Substitutions in a minibinder against a CopG family transcriptional regulator

Target sequence: MSEPTGKYSITMPRDIAEAAKARSGPSGLSAYVAAAVARQIERDNLNEIIQVAEAEHGPVSDEEIQSARDQLHRARSQQQTQGGANAA

Starting binder sequence: SKEEKEKELQHLYNNFESLYVEFGEGKEYLRNGFMSEEEFKALKEELKEDKENIEKAFAIIEKQ

Backbone model:
């Protein structure tokens, strides 16, 4: 249901910590840091999927990439039309 | 499995959509002076790379 939370202690450069705190606003530093880490973990997972597949099967072809791009845009366009039109 | 594949593809689509939200938020920050032009340029480059990687991962997963 809800994700458990834990308390961890870290050390980081003061300038980075202060900038993060300033950007955090009322929602707090912890939420800001958790979101940033989650986004980085997502990037790392994505890169691993690509690296493993390309090591085994070679680079993804430009044609395969373009096909995926078209599918993602088509799905986005359909969802945008449905969501945007239904906003009223 | 088919169910796992569809879940992964949906997750990639959600990430793809999130890039457009971040871009829109960045444009608003730029207009309001909360983000510099250099910061916005860096954001655009980062989002472009994320987009390209999502497209590659989508192609890979779909072939499974």
């Amino acid at each position: 249901m809800s994700e458990p939370t834990g308390k961890y202690s870290i050390t980081m450069p003061r300038d980075i910590a202060e900038a993060a705190k300033a950007r955090s606003g009322p929602s707090g530093l912890s939420a800001y840091v958790a979101a940033a880490v989650a986004r980085q973990i997502e990037r790392d997972n994505l890169n691993e999927i690509i690296q493993v597949a390309e090591a085994e099967h070679g680079p993804v072809s430009d044609e395969e990439i373009q096909s995926a791009r078209d599918q993602l845009h088509r799905a986005r366009s359909q969802q945008q039309t449905q969501g945007g039109a239904n906003a009223a | 499995s088919k169910e796992e594949k569809e879940k992964e593809l949906q997750h990639l689509y959600n990430n793809f959509e999130s890039l457009y939200v971040e871009f829109g938020e960045g444009k608003e920050y730029l207009r309001n002076g909360f983000m510099s032009e250099e910061e916005f340029k860096a954001l655009k480059e980062e989002l472009k790379e994320d987009k390209e990687n999502i497209e590659k991962a989508f192609a890979i997963i779909e072939k499974q």

Every structure and outcome here is a computational prediction, and none has been tested experimentally.

Step 1. If the binder took F to M at position 16, D to S at 50, K to L at 51 and E to D at 62, binding would probably be compromised. M16 keeps the target's L72 but trades H73 for R76. Uncharged S50 offers a hydrogen bond where D50 made salt bridges with target R39 and R43, and D62 loses the hydrogen bond to target Q71. These losses may outweigh removing the repulsion between binder K51 and target R69. The starting design remains the parent sequence.

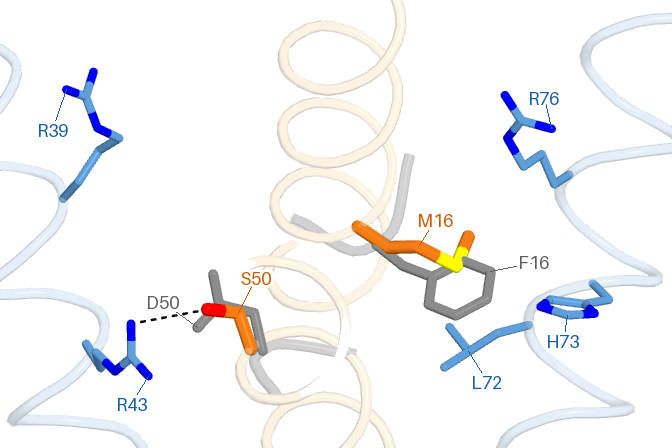
F to M at 16 and D to S at 50 near target R39, R43, L72 and H73, with old side chains gray, new ones orange and target residues blue. In every panel, a dashed line is a polar contact in that particular model; the text follows the consensus of the predictions, so the two can differ.

Step 2. Predicted affinity after E to D at positions 22 and 62: sharply reduced. Both substitutions keep the charge but shorten the side chain by one carbon. D22, in the first helix, loses the salt bridge to target R39, while D62, in the second, only grazes target Q71. Binder F16 also leaves target L72. Reach seems to matter, though either substitution could be responsible, and neither is kept.

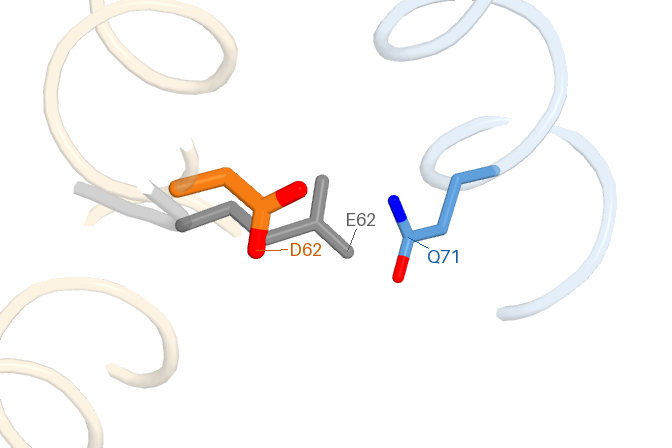
E to D at 62 beside target Q71.

Step 3. With F to L at position 16, E to R at 39, E to D at 46 and D to E at 50, the variant is predicted to bind more weakly than the parent sequence. L16 retains target L72 but loses H73. Both exchanged acids still pair with target R43, although position 50 gives up target R39. Binder position 39 has no lasting contact either way. The smaller hydrophobic surface and lost salt bridge are plausible costs, and the parent sequence stands.

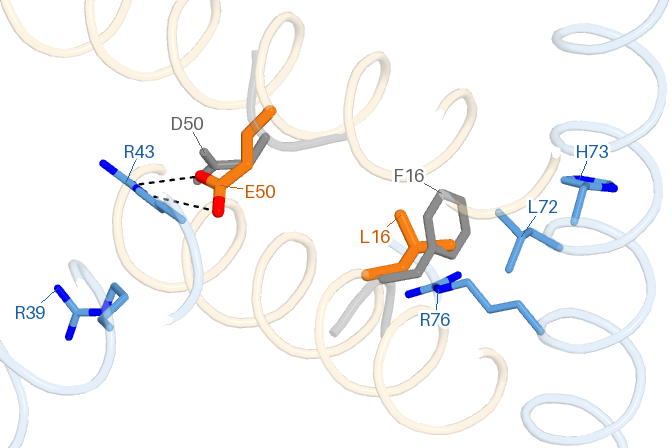
D to E at 50 and F to L at 16, with target R39, R43, L72 and H73.

Step 4. If F to A at position 16 and A to L at 59 are engineered in, the target is expected to find the binder a much looser partner. L59 adds target V60 to its contact with E64, but A16 loses both L72 and H73 on the target. A methyl group probably cannot replace the ring's cover of that surface. The pair is dropped.

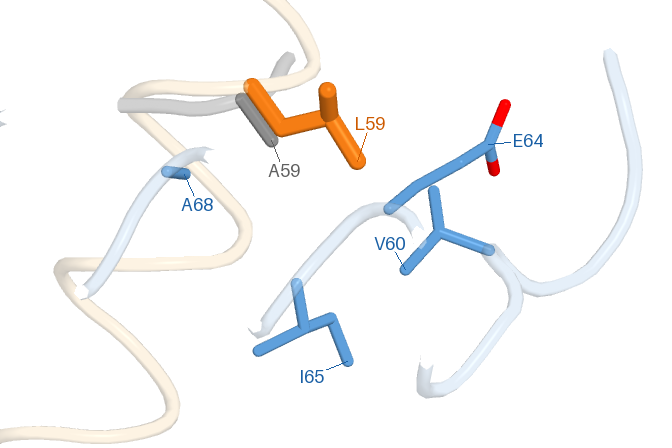
A to L at 59 near target V60 and E64.

Step 5. With H to F at position 11 and I to W at 60, binding would probably be severely compromised. F11 cannot make the hydrogen bond that H11 gave target E42. W60 keeps target A53 and V60 and reaches H57, but loses I50, and binder K56 and A57 lose contacts too. The bulky ring may fit this hydrophobic patch poorly, though its effect is not isolated. Neither substitution is retained.

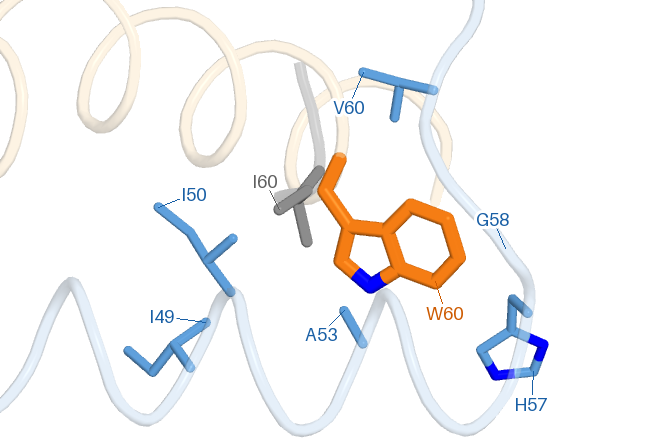
I to W at 60 among target I50, A53, H57 and V60.

Step 6. Computed affinity after F to A at position 16, E to V at 39, E to L at 55 and I to V at 60: greatly reduced. L55 lies against target I65, A68, R69 and L72 but forfeits the salt bridge to R69. The smaller V60 holds only target A53, A16 merely brushes target L72, and V39 makes no lasting contact. The new hydrophobic contacts apparently cannot offset these losses, so the parent sequence stays.

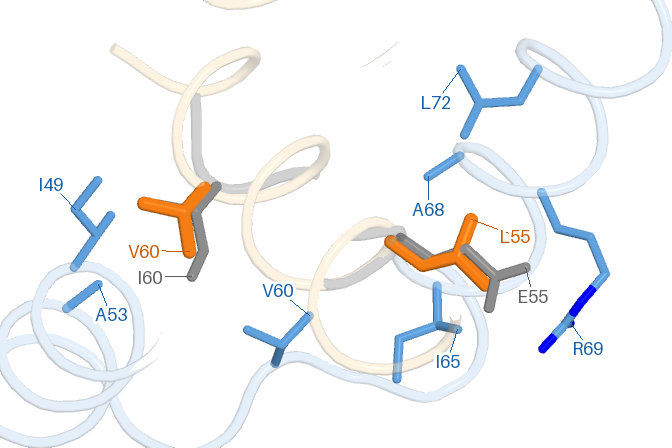
E to L at 55 and I to V at 60, with target A53, I65, R69 and L72.

Step 7. With Y to W at position 29 and F to V at 34, the variant is predicted to bind more tightly than the parent sequence. Neither old residue had a lasting target contact. W29, in the first helix, now rests against target R23 and Y32 and hydrogen bonds to the R23 backbone, as its ring NH allows. V34, in the connecting loop, meets target A22. Extending the interface probably explains the gain, and both substitutions enter the new parent sequence.

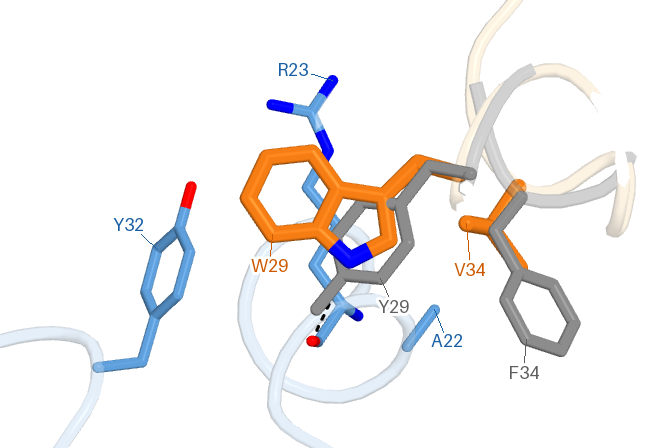
Y to W at 29 and F to V at 34 near target A22, R23 and Y32, with the old binder overlaid on the new pose.

Step 8. Given L to A at position 47, I to V at 54, F to L at 58 and E to D at 62, the target should find the binder a far looser partner in the model. L58 touches the same target A68, Q71 and L72 as the ring did, and V54 meets target L46, while A47 and D62 hardly engage. However, the binder shifts, parting its H11 from target E42 and its F16 from L72. Shrinking several side chains may unsettle how the helices sit. All are discarded.

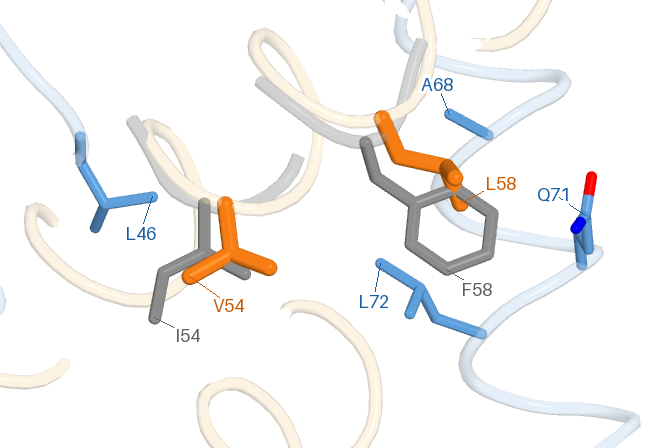
F to L at 58 and I to V at 54, with target L46, A68, Q71 and L72.

Step 9. If E to V at position 17 and F to W at 58 were made, binding would probably suffer badly. V17 still touches target R76 but cannot form a salt bridge. W58 keeps target A68 and L72 and hydrogen bonds to Q71. Farther away, binder E22 loses target R39, and W29 loses its backbone hydrogen bond. Either the missing charge or the larger ring could be the cause, and the parent sequence is retained.

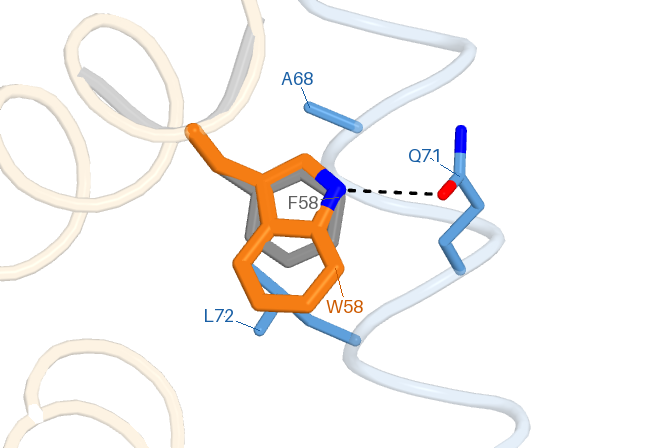
F to W at 58 against target A68, Q71 and L72.

Step 10. Predicted affinity after Y to H at position 13 and K to R at 63: essentially unchanged. H13 keeps target L72 but gives up A75, R76 and the hydrogen bond to Q79. R63 preserves the salt bridge with target E64. Binder F16 picks up target R76, which may compensate for the smaller ring at 13. Neither substitution is adopted.

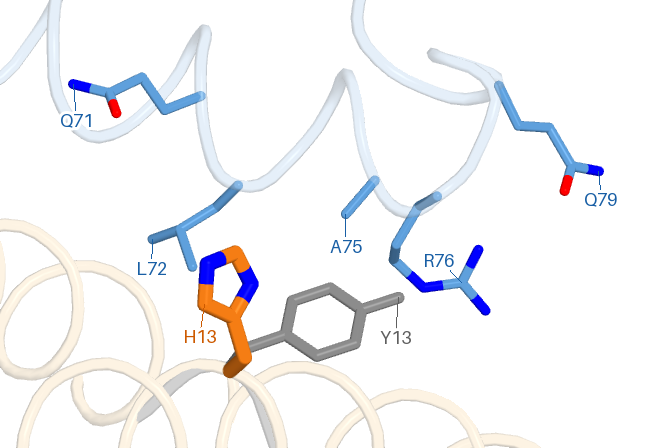
Y to H at 13 near target L72, A75, R76 and Q79.

Step 11. With N to H at position 15, E to D at 22, I to K at 54 and E to D at 55, the variant is predicted to bind far more weakly than the parent sequence. It cannot be placed reliably, so its contacts are unknown. In the parent sequence, N15 hydrogen bonds to target E42, while E22 and E55 pair with target R39 and R69. Shortening both acids and putting a charge near target L46 and L72 could each hurt. The set is dropped.

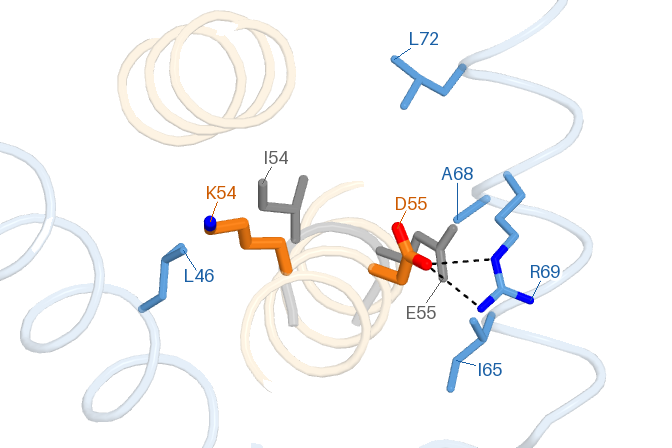
E to D at 55 and I to K at 54, with target L46, R69 and L72.

Step 12. If N to Q at position 15 and E to A at 62 are engineered in, the target is expected to find the binder an essentially unchanged partner. Q15 touches target E42 without the former hydrogen bond, and binder H11 loses its bond to E42 too. A62 gives up an already faint contact with target Q71. These polar contacts therefore look dispensable here, which cautions against blaming position 62 for earlier losses. The parent sequence stays.

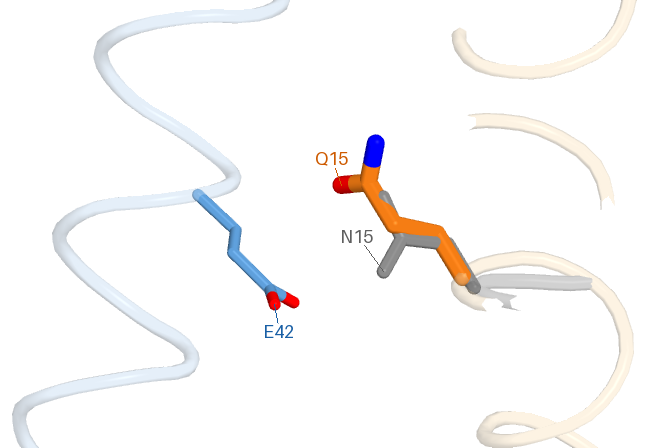
N to Q at 15 beside target E42.

Step 13. With Y to L at position 20 and E to D at 39, binding would probably be compromised. L20 still touches target R76, and D39 keeps the salt bridge that E39 makes with target R23 in the parent sequence. The contacts do not explain the decline, although an aromatic ring can suit arginine's flat, charged end better than leucine does. Neither substitution is kept.

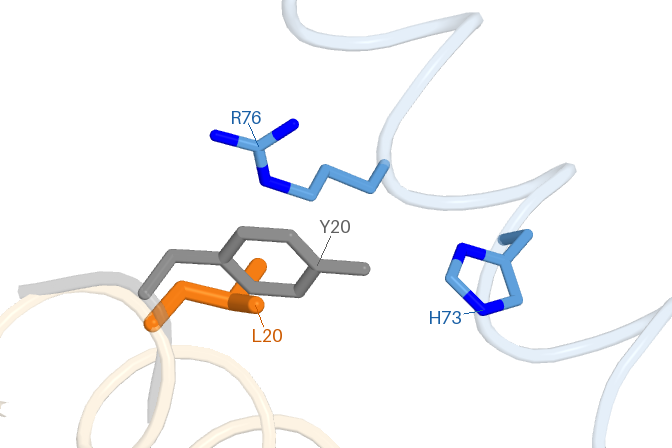
Y to L at 20 near target H73 and R76.

Step 14. Predicted affinity after Y to F at position 13, E to Q at 22 and 46, and K to E at 51: improved. F13 covers target L72, A75, R76 and Q79 without the hydroxyl's hydrogen bond. Q22 keeps glutamate's length and hydrogen bonds to target R39, and Q46 stays against target R43, so those salt bridges seem unnecessary. E51 removes a positive charge near target R69, and binder F16 and V34 gain contacts. Relieving that repulsion may help, but is not isolated, and step 1 removed it without an overall gain. This variant becomes the parent sequence.

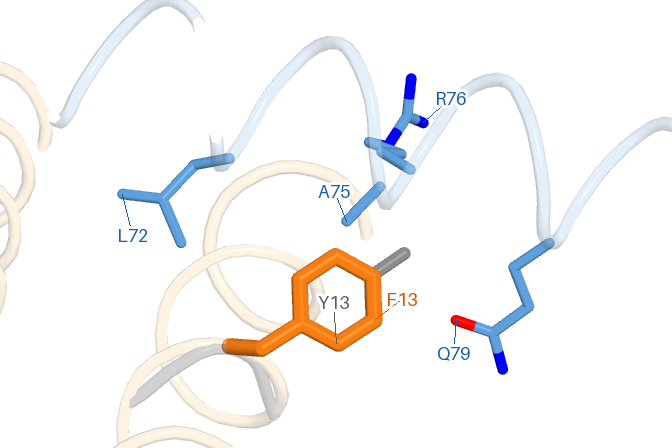
Y to F at 13 with target L72, A75, R76 and Q79.

Step 15. With E to R at position 17, E to K at 39, A to D at 57 and E to F at 62, the variant is predicted to bind much more weakly than the parent sequence. No dependable arrangement emerges. Judging from the parent sequence, the new positive charges would face target R76 and R23, D57 would sit by the hydrophobic target L46, I49 and I50, and F62 could not hydrogen bond to target Q71. These mismatches are only inferred, and the variant is set aside.

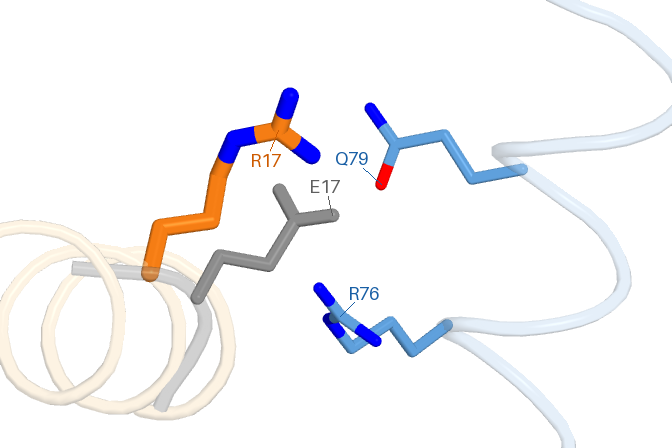
E to R at 17 near target R76 and Q79, with the variant overlaid on the earlier design's pose.

Step 16. If E to R at position 55 and A to R at 57 are engineered in, the target is expected to find the binder a much looser partner. R55 turns the salt bridge with target R69 into a meeting of like charges, although binder E51 now pairs with R69. R57 lies against target L46, I49 and I50, where a charge is probably unwelcome. Binder E62 also loses its hydrogen bond. Neither substitution is carried forward.

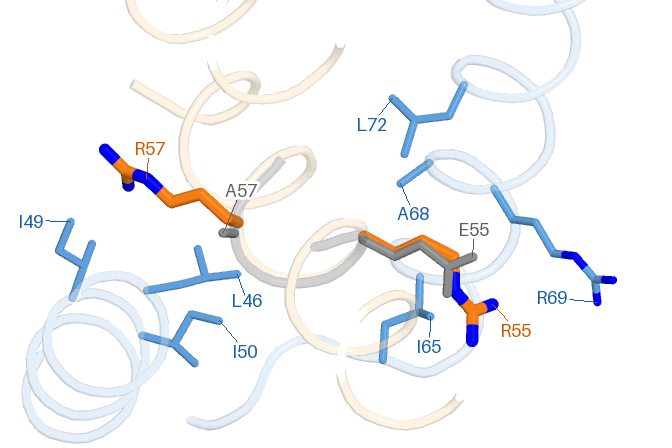
E to R at 55 and A to R at 57, with target L46, I49, I50 and R69.

The best design is the step 14 variant, which includes the step 7 substitutions. It is predicted to bind more tightly than the start, with a confidently modelled interface.

Final binder sequence: SKEEKEKELQHLFNNFESLYVQFGEGKEWLRNGVMSEEEFKALKEQLKEDEENIEKAFAIIEKQ

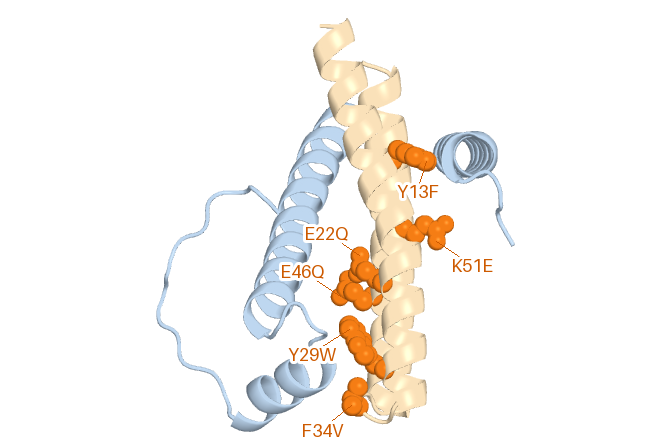
The final complex, with the target pale blue, the binder pale orange and side chains that differ from the start as orange spheres.

Because substitutions came in groups, advice on single positions is tentative. The predictions favor aromatic binder residues along the target helix bearing L72 and R76, with F at 16 and 58, Y at 20 and, more flexibly, a ring at 13. They favor I at 60 against target I50, A53 and V60, and W29 with V34 to engage target A22, R23 and Y32.

Facing the target's arginines, they favor acidic or neutral polar side chains: binder D50 and Q46 at R43, E55 at R69, E39 at R23, and a residue as long as E or Q at 22 for R39. Binder position 63 accepts K or R opposite target E64, while 15 and 62 appear to tolerate some change.

The predictions argue against shrinking F16, resizing F58 or I60, shortening position 22, placing positive charges opposite the target's arginines, and putting charges at binder positions 54 or 57, beside the hydrophobic patch around target L46.